# Exploring a nanobody against an anti-sigma factor antagonist

The target is an anti-sigma factor antagonist from Marinactinospora thermotolerans.

Target sequence: MHAPCAHDAPLLVPAPVEIDMDVADEFGRHLTEAIAAGPRRVIVDMTRTVFCDSSGISAIMAAFNRIHAGGPLLCLAAPHPRVRRVLTIVGLDLLMPVHADLDEALTG

Starting nanobody, numbered sequentially rather than by an antibody scheme: QVQLVESGGALVQPGGSLRLSCAASGFTSPILQMRWYRQAPGKEREWVAGMLVLINLISYEDSVKGRFTISRDDARNTVYLQMNSLKPEDTAVYYCNVLSKRNYWGQGTQVTVSS

Backbone model:
Amino acid sequence: MHAPCAHDAPLLVPAPVEIDMDVADEFGRHLTEAIAAGPRRVIVDMTRTVFCDSSGISAIMAAFNRIHAGGPLLCLAAPHPRVRRVLTIVGLDLLMPVHADLDEALTG
Amino acid sequence: QVQLVESGGALVQPGGSLRLSCAASGFTSPILQMRWYRQAPGKEREWVAGMLVLINLISYEDSVKGRFTISRDDARNTVYLQMNSLKPEDTAVYYCNVLSKRNYWGQGTQVTVSS
């Protein structure tokens, strides 16, 4: 069996502009698919995200909890300051890296 | 010394209910999540339910939503899993997990749902 080298590169998952109950299930599904693909790192690209409510937080939390030992590192990148404040209040930044910008996330 | 002790696993008929308990002790660092996992024979351990402790945000795996309820008793540092409308596919060893500076696991408690 031949394993491709694609798993060495981080996998970017773009986050919606607003992560609310209308889109949280679909966003969560995309995160779960990215994790299952087996990269070393999955980066949630939040550069365009300006809103995230409890349904969005729950989707990220569920994706994090589905990662098996030895599975991908889930990272959040470039959230708007308002969104970053929410992530900090709920404690997600204690579970996974939250990078100030996408370049920081890509270099690790 | 950190200890997690699960209890409440039993043999029960389909449609029945069980309540699992996990008593946590010995933690010196903040607890970030309290979670339940399960492992059926021949399968990988899978996440069932979790609570983000700081704000009590709860999330469930889709297959258990509406049937299982996670809760905790802050005074006794105990987390519970109320399992209703049990099905044969819920048969598994259920593990308590506490995420603090690292993952801490209980020994597991067997739940068997069979006629």

All structures and binding effects described here are computed predictions, not measurements.

## L32M and Q33E

In the binder's CDR1 loop, Leu32 rests against the target's Leu94 and Leu95, while Gln33 touches Leu95 and hydrogen-bonds to Asn65. What happens with methionine and glutamate in their places?

Prediction: Affinity is expected to be far lower, and no reliable complex emerges. Glutamate cannot donate a hydrogen bond as glutamine can, and it brings charge beside a hydrophobic patch. That may be the cause, though methionine could contribute. The starting design remains the baseline, the best design so far.

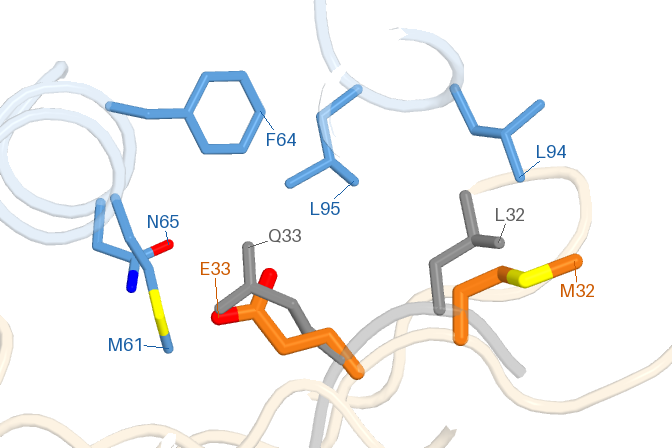
L32M and Q33E overlaid on the earlier pose near target Asn65, Leu94 and Leu95, with old side chains gray, new ones orange and target residues blue. Throughout, dashed lines are the polar contacts of just the one model drawn; the text counts only contacts that most of the models share.

## S59I and N103E

Binder Ser59, in CDR2, lies against target Met61, while Asn103 in CDR3 has no lasting contact. How do isoleucine and glutamate fare here?

Prediction: The pair is predicted to be helpful and becomes the baseline. Ile59 reaches target Ala62 as well as Met61, Glu103 makes no steady contact, and binder Gln33 loses touch with Leu95. Better coverage of a nonpolar helix surface is a plausible explanation, although neither replacement is tested alone.

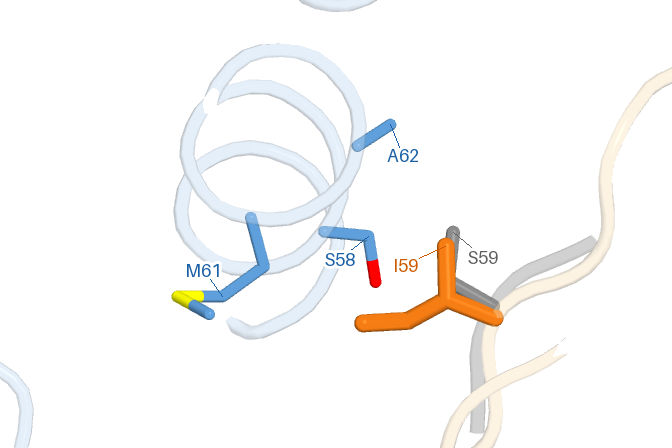
S59I beside target Ser58, Met61 and Ala62.

## R35N and L52Y

The binder's Arg35 in CDR1 hydrogen-bonds to target Asn65, and its Leu52 in CDR2 contacts Met61. Can asparagine and tyrosine take over?

Prediction: This is a much poorer predicted binder, with no dependable placement on the target. Asparagine may be too short to reach Asn65, and tyrosine may crowd Met61. The baseline stands.

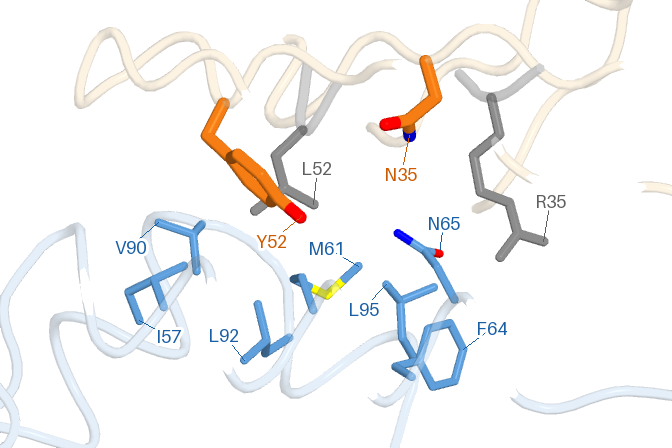
R35N and L52Y, with target Met61, Asn65 and Val90.

## L99R

Leu99 in the binder's CDR3 now leans on target Phe64 and Leu95. What does a charged arginine do here?

Prediction: The replacement is predicted to be harmless, but brings no clear gain and is not kept. Arg99 only grazes those residues, while the backbone of binder Arg45 gains a hydrogen bond to target His68. That bond might offset the looser packing.

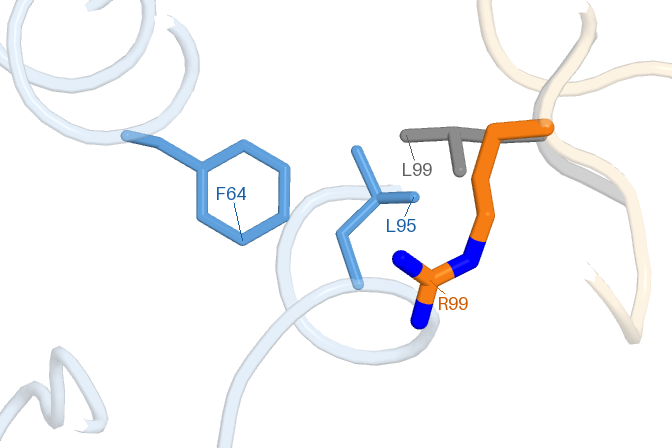
L99R next to target Phe64 and Leu95.

## L99I

Does it matter if the same binder leucine, against target Phe64 and Leu95, becomes its isomer isoleucine?

Prediction: Modelled affinity is higher, and Ile99 joins the baseline. Its partners are unchanged, so the contacts alone do not explain the gain. Isoleucine branches closer to the backbone, which may give a snugger fit or a steadier loop.

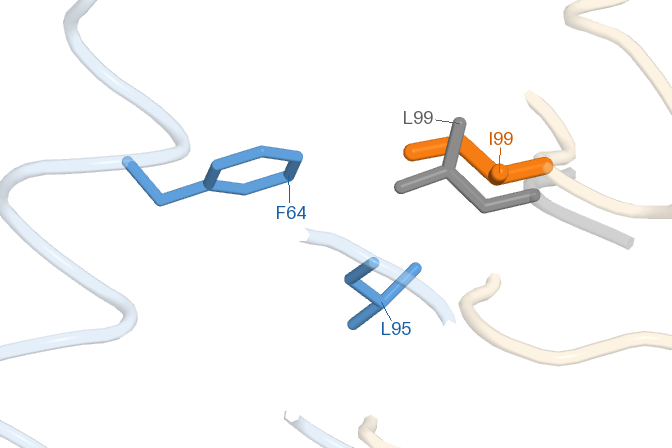
L99I next to target Phe64 and Leu95.

## R35M and L57N

Binder Arg35 bonds to target Asn65, and binder Leu57 in CDR2 touches target Ile57. What if the first becomes a nonpolar methionine and the second a polar asparagine?

Prediction: The pair is predicted to diminish binding sharply, leaving no credible pose, and is dropped. Each replacement seems mismatched to its partner: methionine cannot donate the hydrogen bond, and asparagine offers little to a hydrophobic side chain.

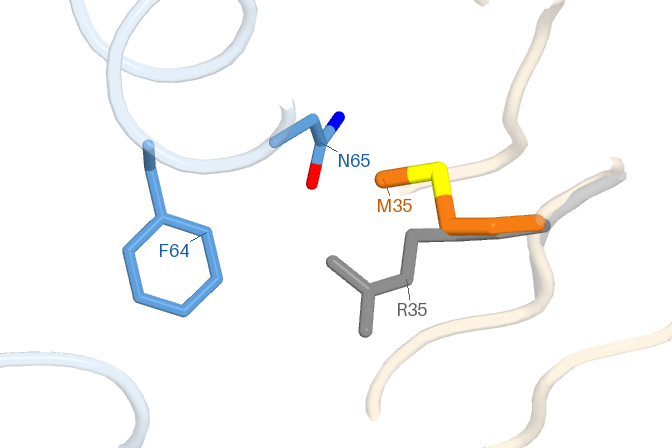
R35M overlaid on the earlier pose near target Phe64 and Asn65.

## R35K and L52T

Can lysine stand in for binder Arg35, the partner of target Asn65, while threonine replaces Leu52, now against target Met61 and Val90?

Prediction: Predicted affinity is far lower, with the binder's position unresolved, so the baseline holds. Lysine keeps the charge but lacks arginine's flat array of hydrogen-bond donors. Threonine is smaller and more polar than leucine, so either change could be responsible.

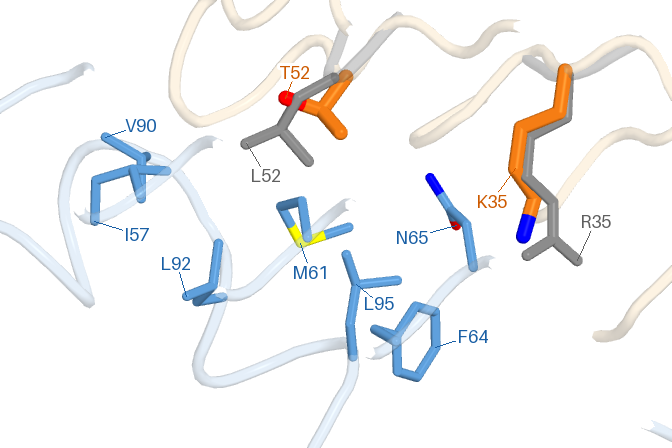
R35K and L52T overlaid on the earlier pose near target Met61, Asn65 and Val90.

## S29D and I58P

Neither Ser29 in the binder's CDR1 nor Ile58 in its CDR2 has a steady target contact. Do aspartate and proline make a difference?

Prediction: Together they are predicted to boost binding, and both enter the baseline. Asp29 finds no regular partner and Pro58 only brushes target Ser58. Elsewhere, binder Leu54 meets target Val90 and binder Asp62 forms a salt bridge with Arg66. Binder Tyr37 and Glu44 lose their hydrogen bonds to the target's Asn65 backbone and His68, respectively. The effect looks indirect, perhaps through proline reshaping CDR2, but Asp29 may share the credit.

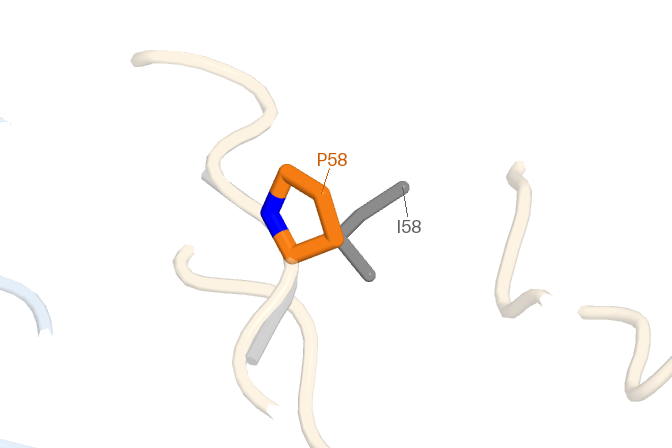
I58P, with no target residue near enough to be drawn.

## I59S and I99L

Binder Ile59 now covers target Ser58, Met61 and Ala62, and Ile99 meets Phe64 and Leu95. What follows if both revert to their starting residues?

Prediction: The double reversal is predicted to be very harmful and is set aside. The binder adopts another pose, with Ser59 skimming target Ala69 and Leu99 against Leu73 and Pro97. The isoleucines probably help anchor this baseline, although the starting design reached the original site without them.

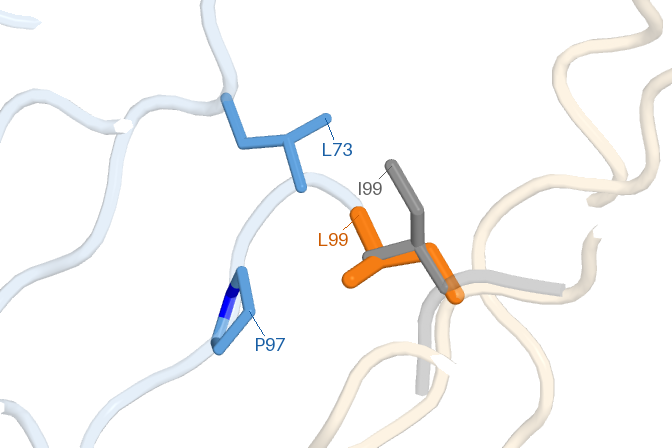
I99L near target Leu73 and Pro97, with the old binder overlaid on the new pose.

## L52Y and L57F

Binder Leu52 nestles among target Met61, Val90 and Leu92, and binder Leu57 touches target Ile57. How do aromatic rings fare at both positions?

Prediction: The candidate is a far poorer predicted binder with no convincing pose, and the leucines stay. Rigid rings may not fit where these smaller side chains do. Tyr52 has now appeared in two such outcomes, though never alone.

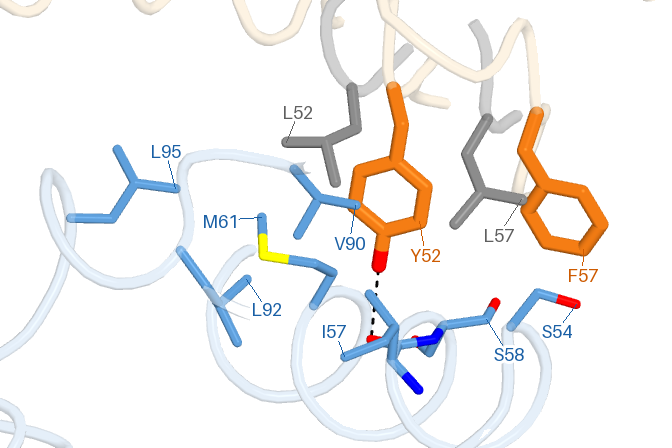
L52Y and L57F, with target Ile57, Met61, Val90 and Leu92.

## I55L and L57S

In the binder's CDR2, Ile55 contacts target Val90 and Leu57 contacts target Ile57. What comes of switching them to leucine and serine?

Prediction: Computed affinity is much lower, so neither is kept. The pose changes, and neither new residue holds a target contact. Serine removes most of a hydrophobic side chain and leucine moves a branch point, which together may loosen the loop's grip.

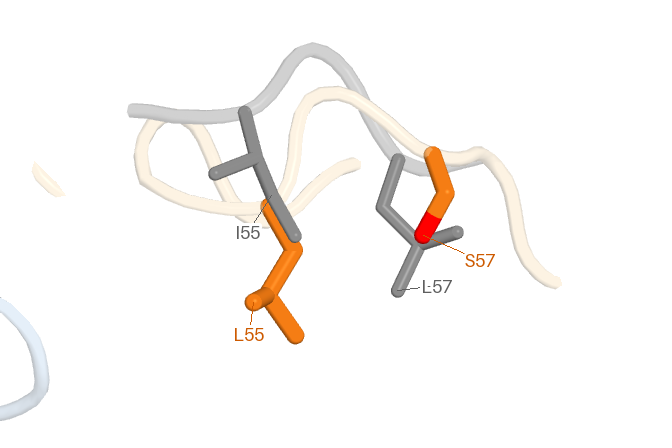
I55L and L57S with the old binder overlaid on the new pose and no target residue near enough to be drawn.

## I59P and I99F

Binder Ile59 spans target Ser58, Met61 and Ala62, while Ile99 sits against Phe64 and Leu95. Will two other nonpolar residues, proline and phenylalanine, serve?

Prediction: They are predicted to diminish binding greatly and are not adopted. Pro59 keeps Ser58 and Met61 but misses Ala62, and Phe99 keeps only Leu95. Binder Arg35 gains packing against target Asn65 and Tyr37 regains its bond to that residue's backbone, but Asp62 loses its salt bridge to Arg66. Shape seems to matter as well as hydrophobicity.

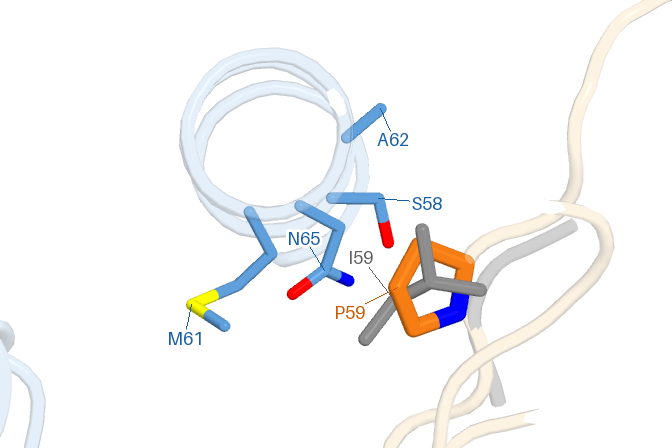
I59P beside target Ser58, Met61, Ala62 and Asn65.

## L32A

What happens when binder Leu32, against target Leu94 and Leu95, is trimmed to alanine?

Prediction: Expected affinity is about the same, and the baseline keeps Leu32. Alanine still touches both target leucines, suggesting that the outer part of the original side chain adds little.

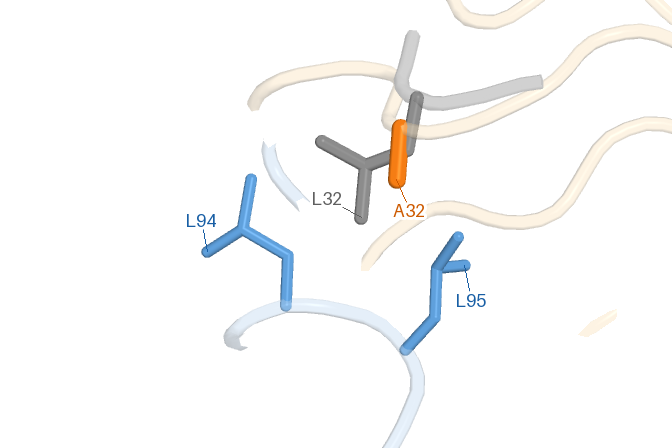
L32A beside target Leu94 and Leu95.

## L52R and I55L

Binder Leu52 contacts target Met61, Val90 and Leu92, with Ile55 also on Val90. How does the loop respond to arginine and leucine?

Prediction: The pair is predicted to be strongly harmful and is discarded. In a different pose, Arg52 lies against target Phe64 and hydrogen-bonds to the backbones of Phe64 and Ile67, while Leu55 has no steady partner. The original hydrophobic patch probably accommodates a charge poorly, though Leu55 may contribute. New hydrogen bonds need not mean a better design.

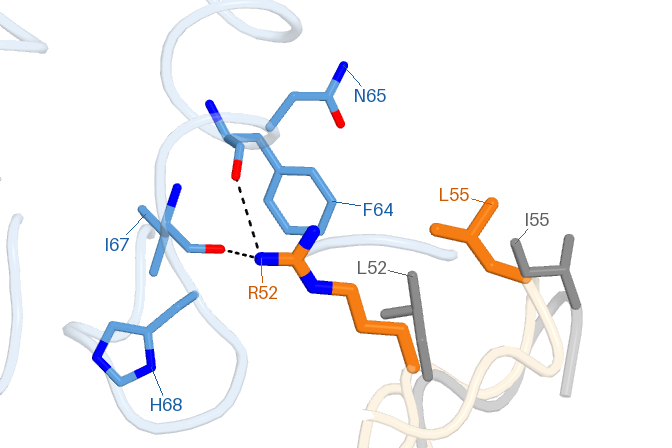
L52R and I55L near target Phe64 and Ile67, with the old binder overlaid on the new pose.

## L32P and R35N

Binder Leu32 touches target Leu94 and Leu95, and Arg35 bonds to Asn65. Can CDR1 take proline and asparagine at these positions?

Prediction: Modelled affinity is far lower, no trustworthy complex forms, and the baseline is unchanged. Since alanine is tolerated at 32, lost bulk is an unlikely cause. Proline's backbone restriction or the removal of Arg35 is more plausible.

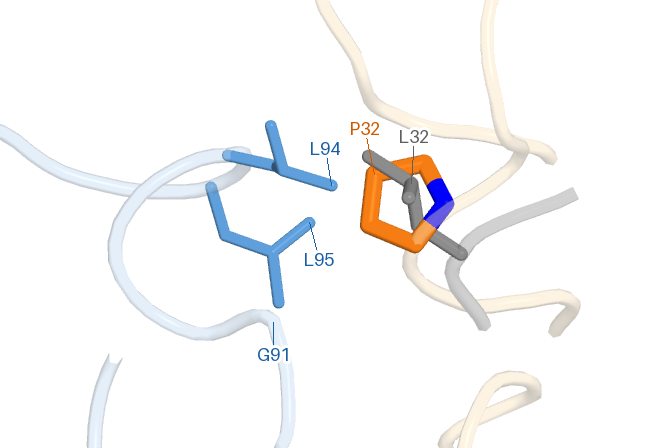
L32P near target Gly91, Leu94 and Leu95.

## L32N and I59W

What if asparagine replaces binder Leu32, beside target Leu94 and Leu95, and tryptophan replaces Ile59, on target Ser58, Met61 and Ala62?

Prediction: This is a much poorer predicted binder, without a well-defined pose, and it goes no further. Asparagine puts a polar amide beside leucines, while tryptophan may be too bulky to lie against the helix.

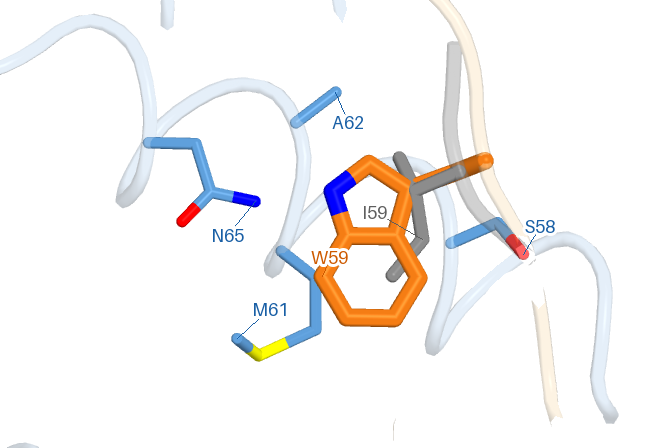
I59W with target Ser58, Met61, Ala62 and Asn65.

## I55M and L57V

Binder Ile55 meets target Val90, and binder Leu57 meets target Ile57. How do methionine and valine compare?

Prediction: The pair is predicted to be harmless but no clear improvement, so the baseline stays. Met55 reaches target Ile89 and Val90, and Val57 shifts to Val90. Target Arg66 loses its contacts with binder Trp47 and Asp62. The new hydrophobic contacts may balance those losses.

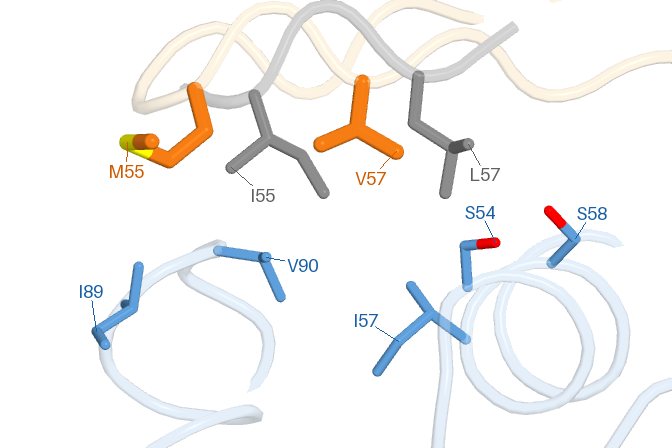
I55M and L57V near target Ile57, Ile89 and Val90.

## Q33P and I55L

Binder Gln33 hydrogen-bonds to target Asn65, and Ile55 touches target Val90. What is the effect of proline and leucine?

Prediction: They are predicted to diminish binding severely, with no reliable pose, and are not carried forward. Proline removes the side-chain amide and constrains the backbone. Leu55 is also suspect, since every candidate carrying it fares badly, though always with another replacement.

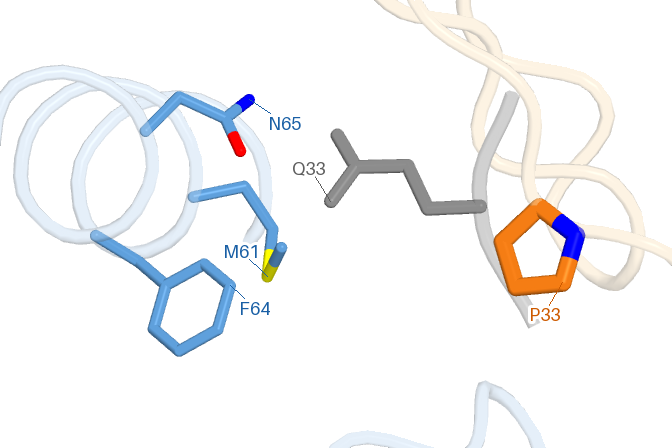
Q33P overlaid on the earlier pose near target Met61, Phe64 and Asn65.

## I59F

Can phenylalanine alone replace binder Ile59 against target Ser58, Met61 and Ala62?

Prediction: Predicted affinity is lower, and Ile59 stays. Phe59 keeps Ser58 and Met61 but loses Ala62. Binder Leu57 gains target Ser54, while Trp47 parts from Arg66 and Leu54 from Val90. The ring probably fits less well and nudges its neighbors out of place.

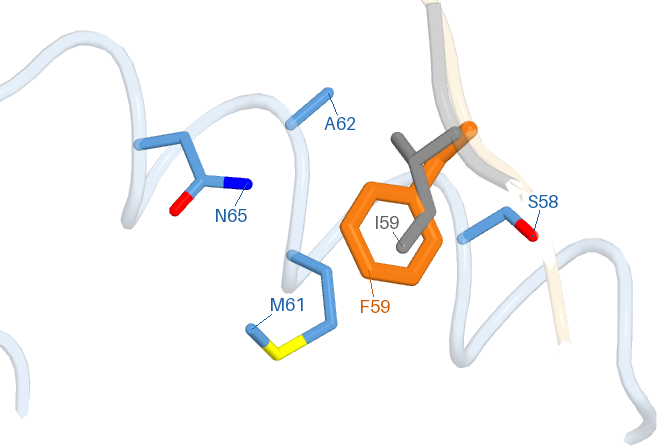
I59F with target Ser58, Met61, Ala62 and Asn65.

## What this target wants from a binder

The best design carries S29D, I58P, S59I, L99I and N103E. It is a far better predicted binder than the start, with a confidently modelled interface.

Final sequence: QVQLVESGGALVQPGGSLRLSCAASGFTDPILQMRWYRQAPGKEREWVAGMLVLINLPIYEDSVKGRFTISRDDARNTVYLQMNSLKPEDTAVYYCNVISKREYWGQGTQVTVSS

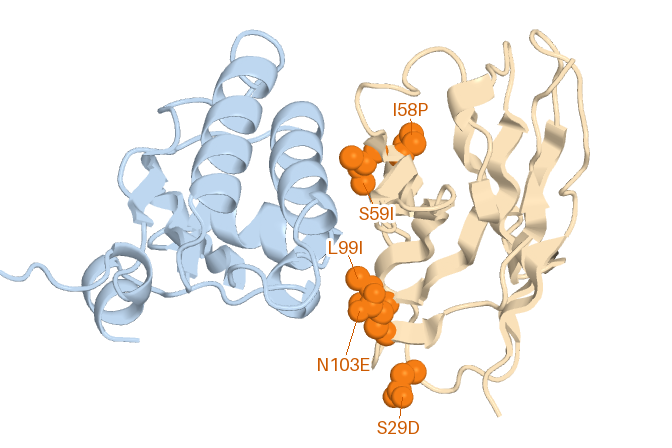
The final complex, with the target pale blue, the binder pale orange and side chains that differ from the start as orange spheres.

The predictions favor medium-sized aliphatic side chains against the target's largely hydrophobic helices. Isoleucine does best at binder position 59, over target Ser58, Met61 and Ala62, and at 99, against Phe64 and Leu95. Binder Leu52 covers target Met61, Val90 and Leu92, with Leu54 and Ile55 on Val90 and Leu57 on target Ile57. There is some latitude: alanine suffices at 32, and methionine at 55 with valine at 57 is tolerated.

They also favor keeping binder Gln33 and Arg35 as hydrogen-bond partners for target Asn65. Framework Trp47 lies across target Ala62, Asn65 and Arg66, and binder Asp62 pairs with Arg66, though neither is itself varied. Asp29, Pro58 and Glu103 arrive in favored pairs despite little or no direct contact.

The changes to avoid, on these predictions, are replacing Gln33 or Arg35, putting aromatic rings at 52, 57 or 59, putting polar or charged groups at 52 or 57, and using leucine at 55. Only Phe59 is isolated among these, so the other cautions rest on paired replacements and are less certain.